Design review of a nanobody against a Planctomycetota mechanosensitive ion channel family protein

The starting design was a 123-residue nanobody lying across a helix and the adjoining strands of its target, a mechanosensitive ion channel family protein from Planctomycetota (possibly a single domain of it).

Target: MKQEEIINLVQQKLDMHQPKDYRLDVEPRSVRQEQDWWFVGVKPSTAGIRRYSYYDVMAQVSREIEDQCGVNITLVPPPSGVRRKD

Starting design: QVQLQESGGGLVQAGGSLRLSCTTSGLDLDRSILSWFRQAPGEEREFVGAIIWRPEFEDYADSVKGRFTISRDNAKNTFYLQMNSLKTEDTAVYYCAAIAMSPRGGGEQKDYWGQGTQVTVSS

Computed backbone of the complex, before any changes:
């Protein structure tokens, strides 16, 4: 899959599992592929969120994409306050 | 089947240090969010910290930043909570937890919890 397709797929799955009090959105500049593995940064719309629900949604979406689409993928927090691509 | 078991809890003086271990079986540590929570009597379970190995990421509650560190040892199927500069308000039952980020890495369930270990910090 292409990077744009990964971004759209992840966001579509996130939109099926959005938390009650804030949004989760893909951080497009954080998306990278290492060999056959995708890493996708997911950023909450606000600070001070309950971390378990954030991690739970990211893990659920990672699992659904791998199971349903056969894509090796990990959703992760983007690096705080910084991002330059490697 | 996945199992998590905490150990290393006990009584410690304020200002002291303690290391908790979470021994796992049936879990792929490289494809899991490895975390610690705690619960004091009459309170809700509180997030302490979490790590992801790849890419490397660490997150800690503000109340423990700079004092607590999570680490892991894949050869022993174990991850740890190193607690330094302990305070009486750190007294709680500590739980290790894992969230499997792959259906291949932990079976059908996503969330796994230990049974808890007591940490008591005396003044």
């Amino acid at each position: 899959m292409k990077q744009e397709e990964i971004i759209n797929l992840v966001q579509q799955k996130l939109d099926m599992h959005q938390p009650k009090d804030y949004r989760l959105d893909v951080e497009p500049r954080s998306v990278r592929q290492e060999q056959d593995w995708w890493f996708v940064g997911v950023k909450p719309s606000t600070a001070g969120i309950r971390r378990y629900s954030y991690y739970d949604v990211m893990a659920q979406v990672s699992r659904e994409i791998e199971d349903q689409c056969g894509v090796n993928i990990t959703l992760v927090p983007p690096p705080s306050g910084v991002r330059r691509k490697d | 089947q996945v199992q998590l078991q905490e150990s290393g809890g006990g009584l410690v003086q304020a200002g002291g240090s303690l290391r908790l271990s979470c021994t796992t079986s049936g879990l792929d540590l490289d494809r899991s969010i490895l975390s610690w929570f705690r619960q004091a009597p009459g309170e809700e379970r509180e997030f302490v910290g979490a790590i992801i190995w790849r890419p490397e990421f660490e997150d800690y509650a503000d109340s423990v930043k700079g004092r607590f560190t999570i680490s892991r040892d894949n050869a022993k199927n174990t991850f740890y909570l190193q607690m330094n500069s302990l305070k009486t308000e750190d007294t709680a039952v500590y739980y290790c937890a894992a969230i499997a980020m792959s259906p291949r890495g932990g079976g059908e369930q996503k969330d796994y919890w230990g049974q808890g270990t007591q940490v008591t910090v005396s003044s």

All structures were modeled, and the effects on binding are estimates that no experiment has tested. Numbering is sequential along each chain and follows no antibody scheme.

The binder's F37, I99 and W113 surrounded target Y52, while its I33, F47 and F57 met target Y55. CDR2 reached the strands at target F39 and V76, and CDR3 followed the helix to target R63 and E66.

1. The first round combined R54W/D111Y. In CDR2, R54 had formed a salt bridge with target E34 and rested on target F39; in CDR3, D111 had hydrogen-bonded to target Y52. Carrying both mutations, the nanobody was predicted to bind far more weakly than the start, which remained the working design. It could not be placed reliably, and this round could not separate the two effects.

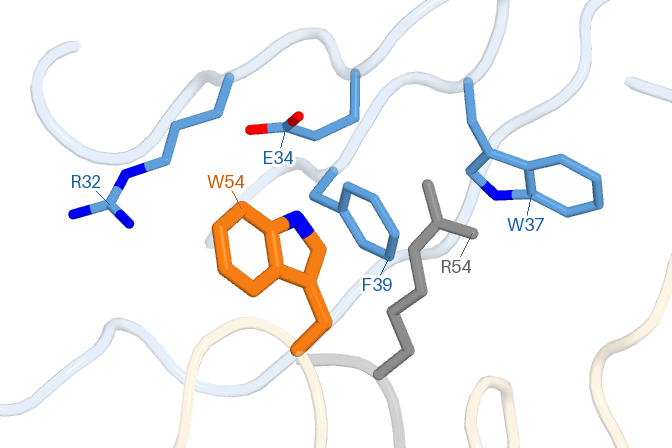
R54W near target E34 and F39, with the old side chain gray, the new one orange and target residues blue. Each close-up shows one of several predicted models, with close polar atoms joined by dashes; the description keeps to bonds found in a majority of the models.

2. I99F changed a CDR3 residue that lay against target Y52, Y55 and A59. Against the working design, it won on predicted binding and was carried forward. F99 kept both tyrosine contacts and met target D56 in place of A59. An aromatic ring probably fitted this tyrosine-lined surface better than a branched side chain.

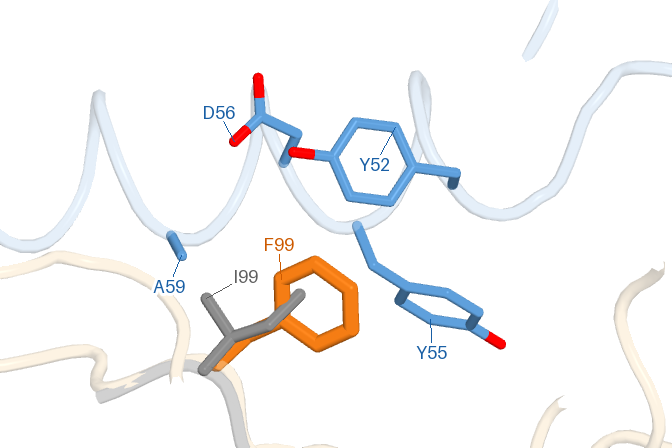
I99F among target Y52, Y55, D56 and A59.

3. D111Y alone replaced the aspartate that hydrogen-bonded to target Y52 and sat near the like-charged target D56. It sharply worsened modeled binding and was dropped. No dependable pose emerged. Lost hydrogen bonding or added bulk may have outweighed any relief of repulsion, and this mutation could suffice to explain round 1.

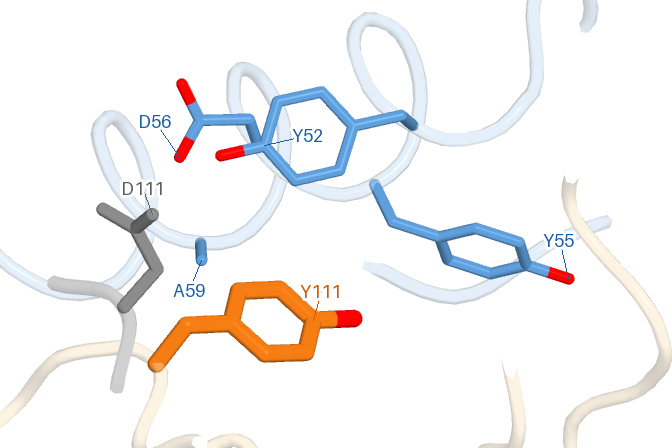
D111Y beside target Y52 and D56.

4. I33L altered a CDR1 residue resting on target Y55. Predicted binding was greatly diminished, so I33 stayed. Leucine still reached that tyrosine, but binder R31, D59 and M101 lost contacts with target E66, Y55 and T74, respectively. The different branching may have shifted the surrounding loops.

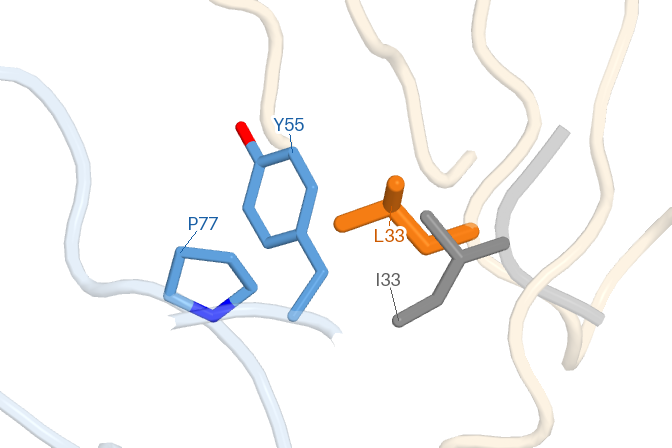
I33L with target Y55 and P77.

5. R104K exchanged a CDR3 arginine that only grazed target E66 in the working design. The computed result for binding was parity, and R104 was retained. Lysine grazed the same glutamate, while binder I52 lost contact with target V76. Keeping the charge at a marginal contact probably made the swap tolerable.

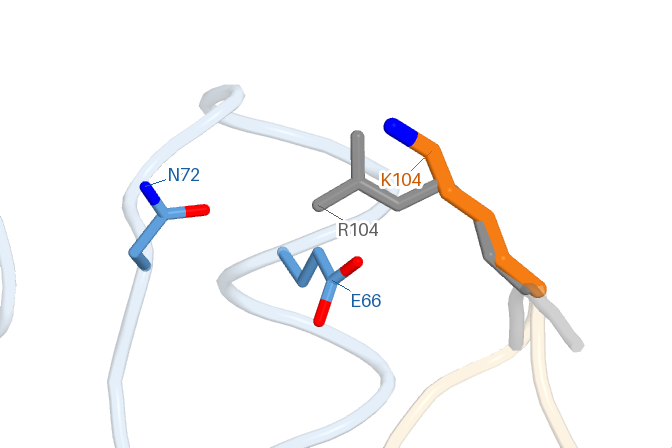
R104K near target E66 and N72.

6. G107A added a methyl group where CDR3 brushed target R63. The predicted binding outlook was neutral, and the mutation was left out. A107 made a backbone hydrogen bond to target R63, and binder R31 bonded to the backbone of target I73, without evident net benefit.

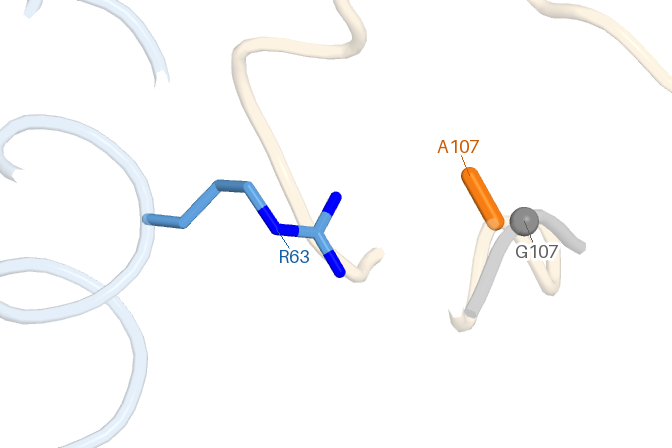
G107A beside target R63.

7. A50R replaced a small CDR2 residue tucked against target Y55. With it, the nanobody was expected to be a much weaker binder, so A50 stayed. Its position on the target was uncertain; there was probably too little room for a long, charged side chain.

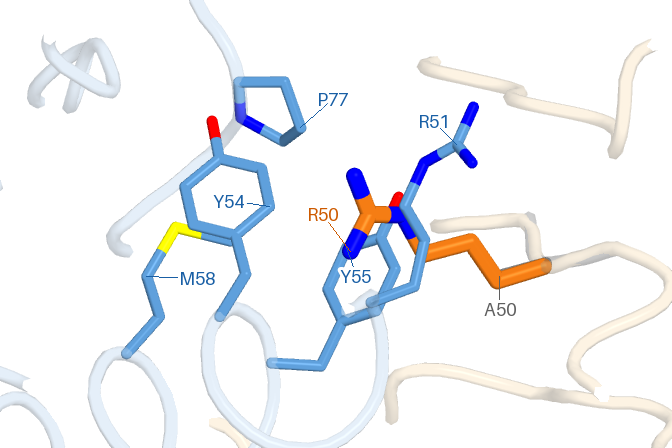
A50R, laid onto the earlier design's pose, near target R51, Y55 and M58.

8. R54T/E108R changed the arginine contacting target E34 and F39 and a CDR3 glutamate whose backbone bonded to target R63. The pair tied with the working design on predicted binding and was not adopted. T54 lost the salt bridge and only skimmed target F39, while R108 kept the backbone bond. Binder M101 gained packing against target M58, S62 and L75, so gains may have offset losses.

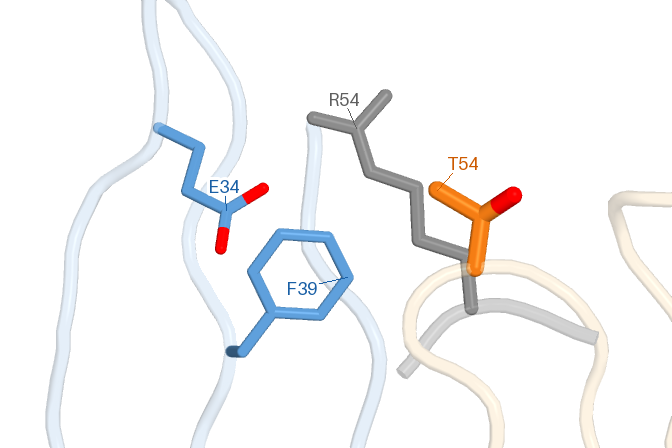
R54T with target E34 and F39.

9. R54L/F99Y altered the same arginine, at target E34 and F39, and the ring lying against target Y52, Y55 and D56. Together they severely worsened predicted binding and were discarded. Without a trustworthy pose, contacts could not explain the loss.

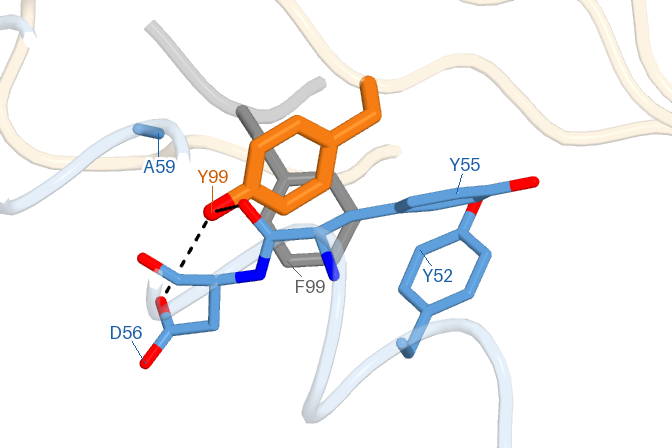
F99Y near target Y52, Y55 and D56.

10. R54V alone replaced the partner of target E34 and F39. Modeled binding was preserved, and the working design kept R54. Valine still touched target F39, suggesting that the salt bridge added little, as is common for ion pairs exposed to water.

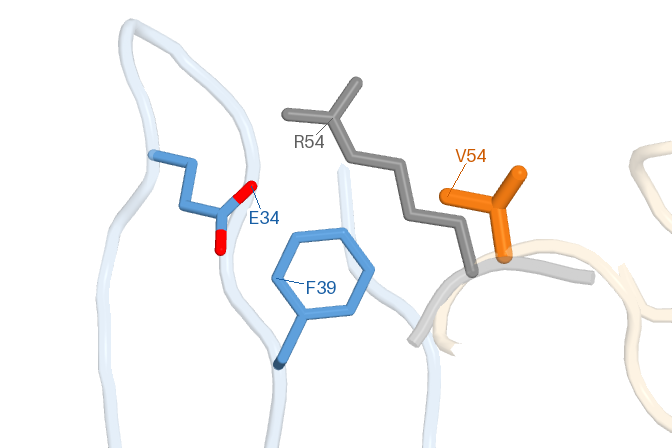
R54V beside target E34 and F39.

11. F99Y alone added a hydroxyl to the ring contacting target Y52, Y55 and D56. The result was a large loss in computed binding, and F99 stayed. Y99 held both tyrosines but lost target D56. The hydroxyl may have been crowded or poorly solvated, which could also account for round 9.

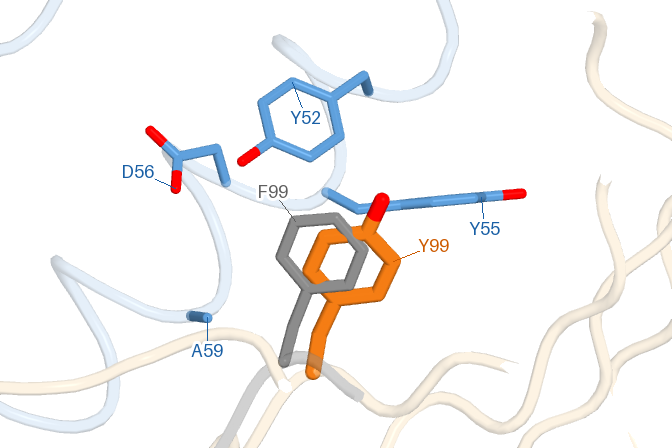
F99Y among target Y52, Y55, D56 and A59.

12. F99Y/R104F changed that ring at target Y52, Y55 and D56, along with the arginine grazing target E66. The predicted binding outlook was strongly negative, and neither mutation was kept. Y99 again lost target D56, and F104 found no lasting contact. Given round 11, the tyrosine was the likelier cause.

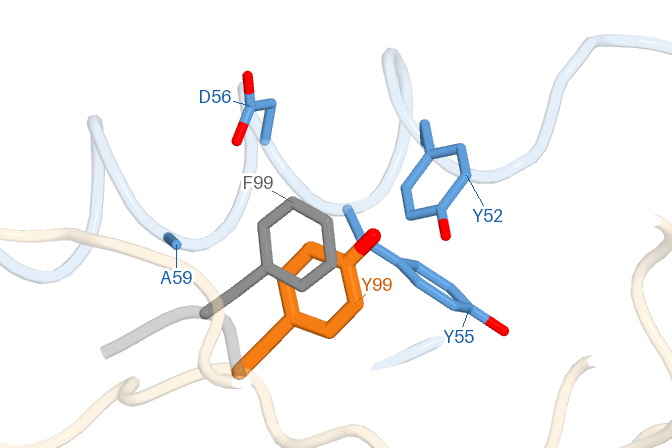
F99Y with target Y52, Y55 and D56.

13. R31K/Q109G replaced a CDR1 arginine salt-bridged to target E66 and a CDR3 glutamine in light contact with target R63. Carrying both, the nanobody was predicted to bind more strongly, and it became the working design. K31 lay against target W37, while G109 remained marginal. Binder M101 gained a backbone-to-backbone hydrogen bond with target R63, and binder D111 settled against target Y52. Binder S102 lost its bond to target R63, and binder K110 its salt bridge with target D56. CDR3 may have seated more favorably, but neither mutation could be credited alone.

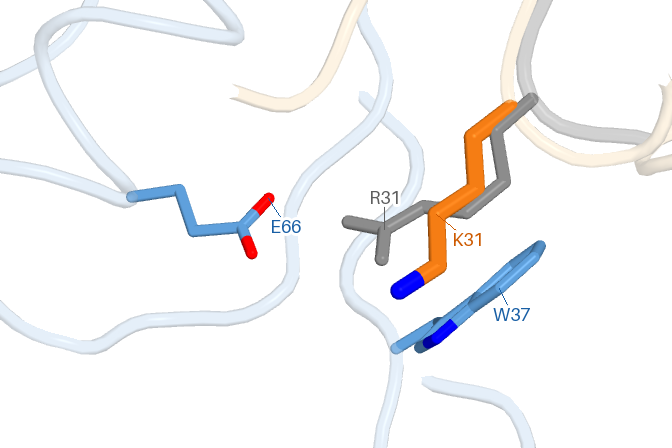
R31K near target W37 and E66.

14. S102W replaced a CDR3 serine that hydrogen-bonded to target E66. Against the working design, it lost heavily on predicted binding and was rejected. Tryptophan only brushed target R63 and E66, apparently giving up a well-placed polar bond without gaining useful packing.

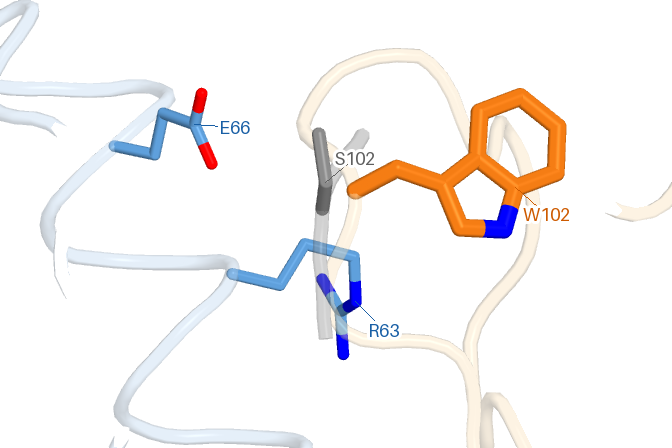
S102W beside target R63 and E66.

15. A50L/M101T changed the alanine against target Y55 and the methionine that touched target A59 and T74 and bonded to the backbone of target R63. The pair greatly worsened modeled binding and was set aside. L50 still met target Y55, but binder I33 and F99 no longer did, and T101 kept only target A59. Crowding by leucine, the shorter reach of threonine, or both could have been responsible.

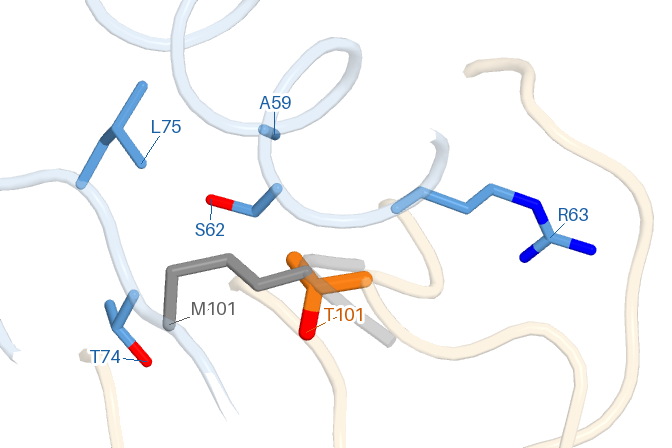
M101T among target A59, R63 and T74.

16. F99I restored the original residue where the ring met target Y52, Y55 and D56. Predicted binding was sharply diminished, so F99 remained. Isoleucine reached only target Y52 and A59, and binder A50 and D111 lost their packing against the target tyrosines. As in round 2, phenylalanine seemed to fill this space better.

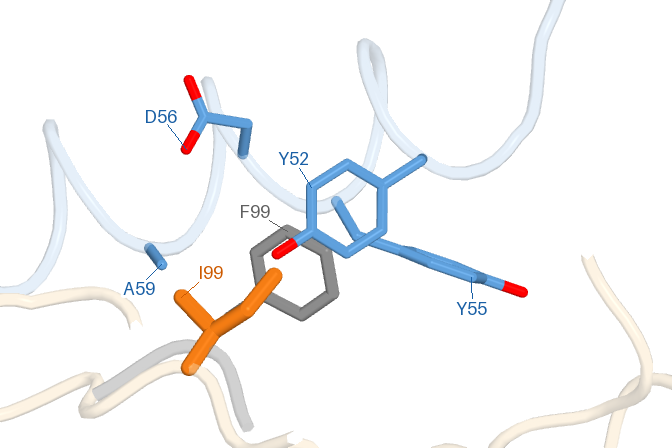
F99I with target Y52, Y55, D56 and A59.

17. A100P changed a CDR3 alanine whose backbone hydrogen-bonded to target R63. The result was a gain in computed binding, and the mutation joined the working design. Proline only lightly touched target A59 and R63, but the backbones of binder S102 and G107 now bonded to that arginine. Binder K31 lost target W37, and binder F99 lost target Y55. Proline's rigidity may have held the loop in a shape suited to target R63.

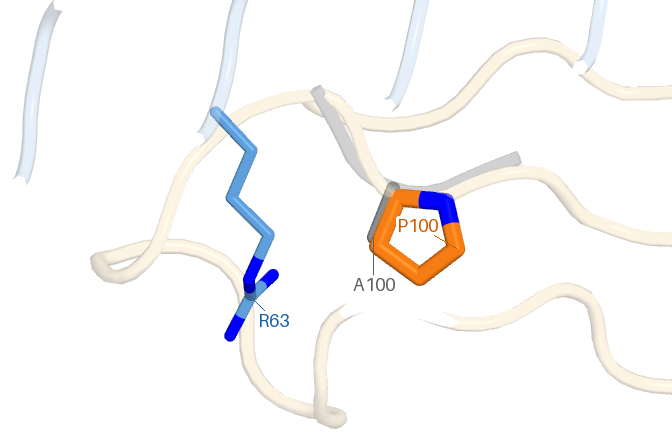
A100P beside target R63.

18. P100R/G106A replaced that proline, near target A59 and R63, and a glycine that skimmed target R63. The predicted binding outlook was negative, and neither mutation was adopted. R100 packed against target R63 and bonded to it through the backbone, but brought like charges together. Binder S102 and G107 lost their bonds to that arginine, and binder R104 lost a salt bridge with target E66. Repulsion or a change in loop shape from either mutation was plausible.

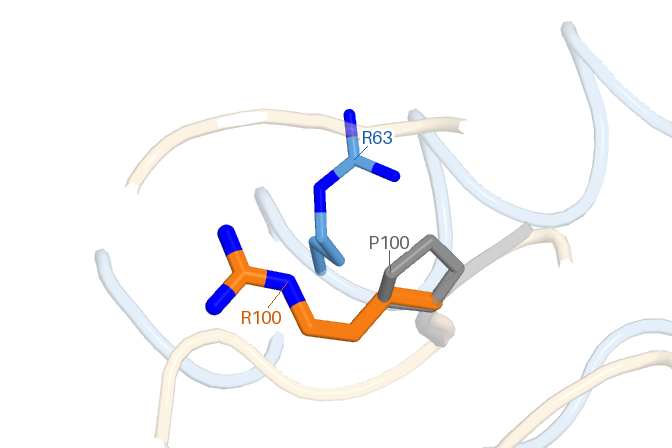
P100R beside target R63.

The best design came from round 17 and carried R31K/I99F/A100P/Q109G. It was predicted to bind far better than the start, with a confidently modeled interface.

Final design: QVQLQESGGGLVQAGGSLRLSCTTSGLDLDKSILSWFRQAPGEEREFVGAIIWRPEFEDYADSVKGRFTISRDNAKNTFYLQMNSLKTEDTAVYYCAAFPMSPRGGGEGKDYWGQGTQVTVSS

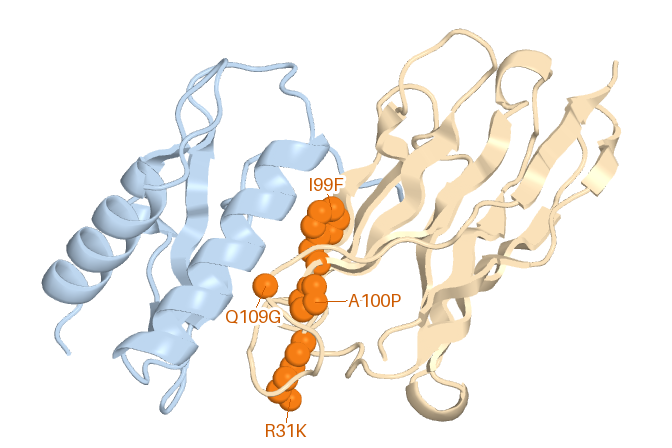
The final complex, with the target pale blue, the binder pale orange and side chains that differ from the start as orange spheres.

Overall, the predictions favored a closely fitted, largely hydrophobic surface around target Y52 and Y55. On the binder, that meant phenylalanine over isoleucine or tyrosine at 99, isoleucine over leucine at 33, a small alanine at 50 and a hydrogen-bonding aspartate at 111. Binder F37, F47, F57 and W113 completed this patch, and binder D59 paired with target R51, though none of these was varied.

Around target R63 and E66, the predictions favored a CDR3 that offered backbone hydrogen bonds to the arginine, with proline at 100 and a small polar serine at 102. Methionine at 101 also appeared useful, although it was never changed alone. Binder positions 54, 104 and 107 accepted valine, lysine and alanine, respectively, without gain. The clearest things to avoid were bulky side chains at binder positions 50, 102 and 111, altered branching at 33, and a hydroxyl on the ring at 99.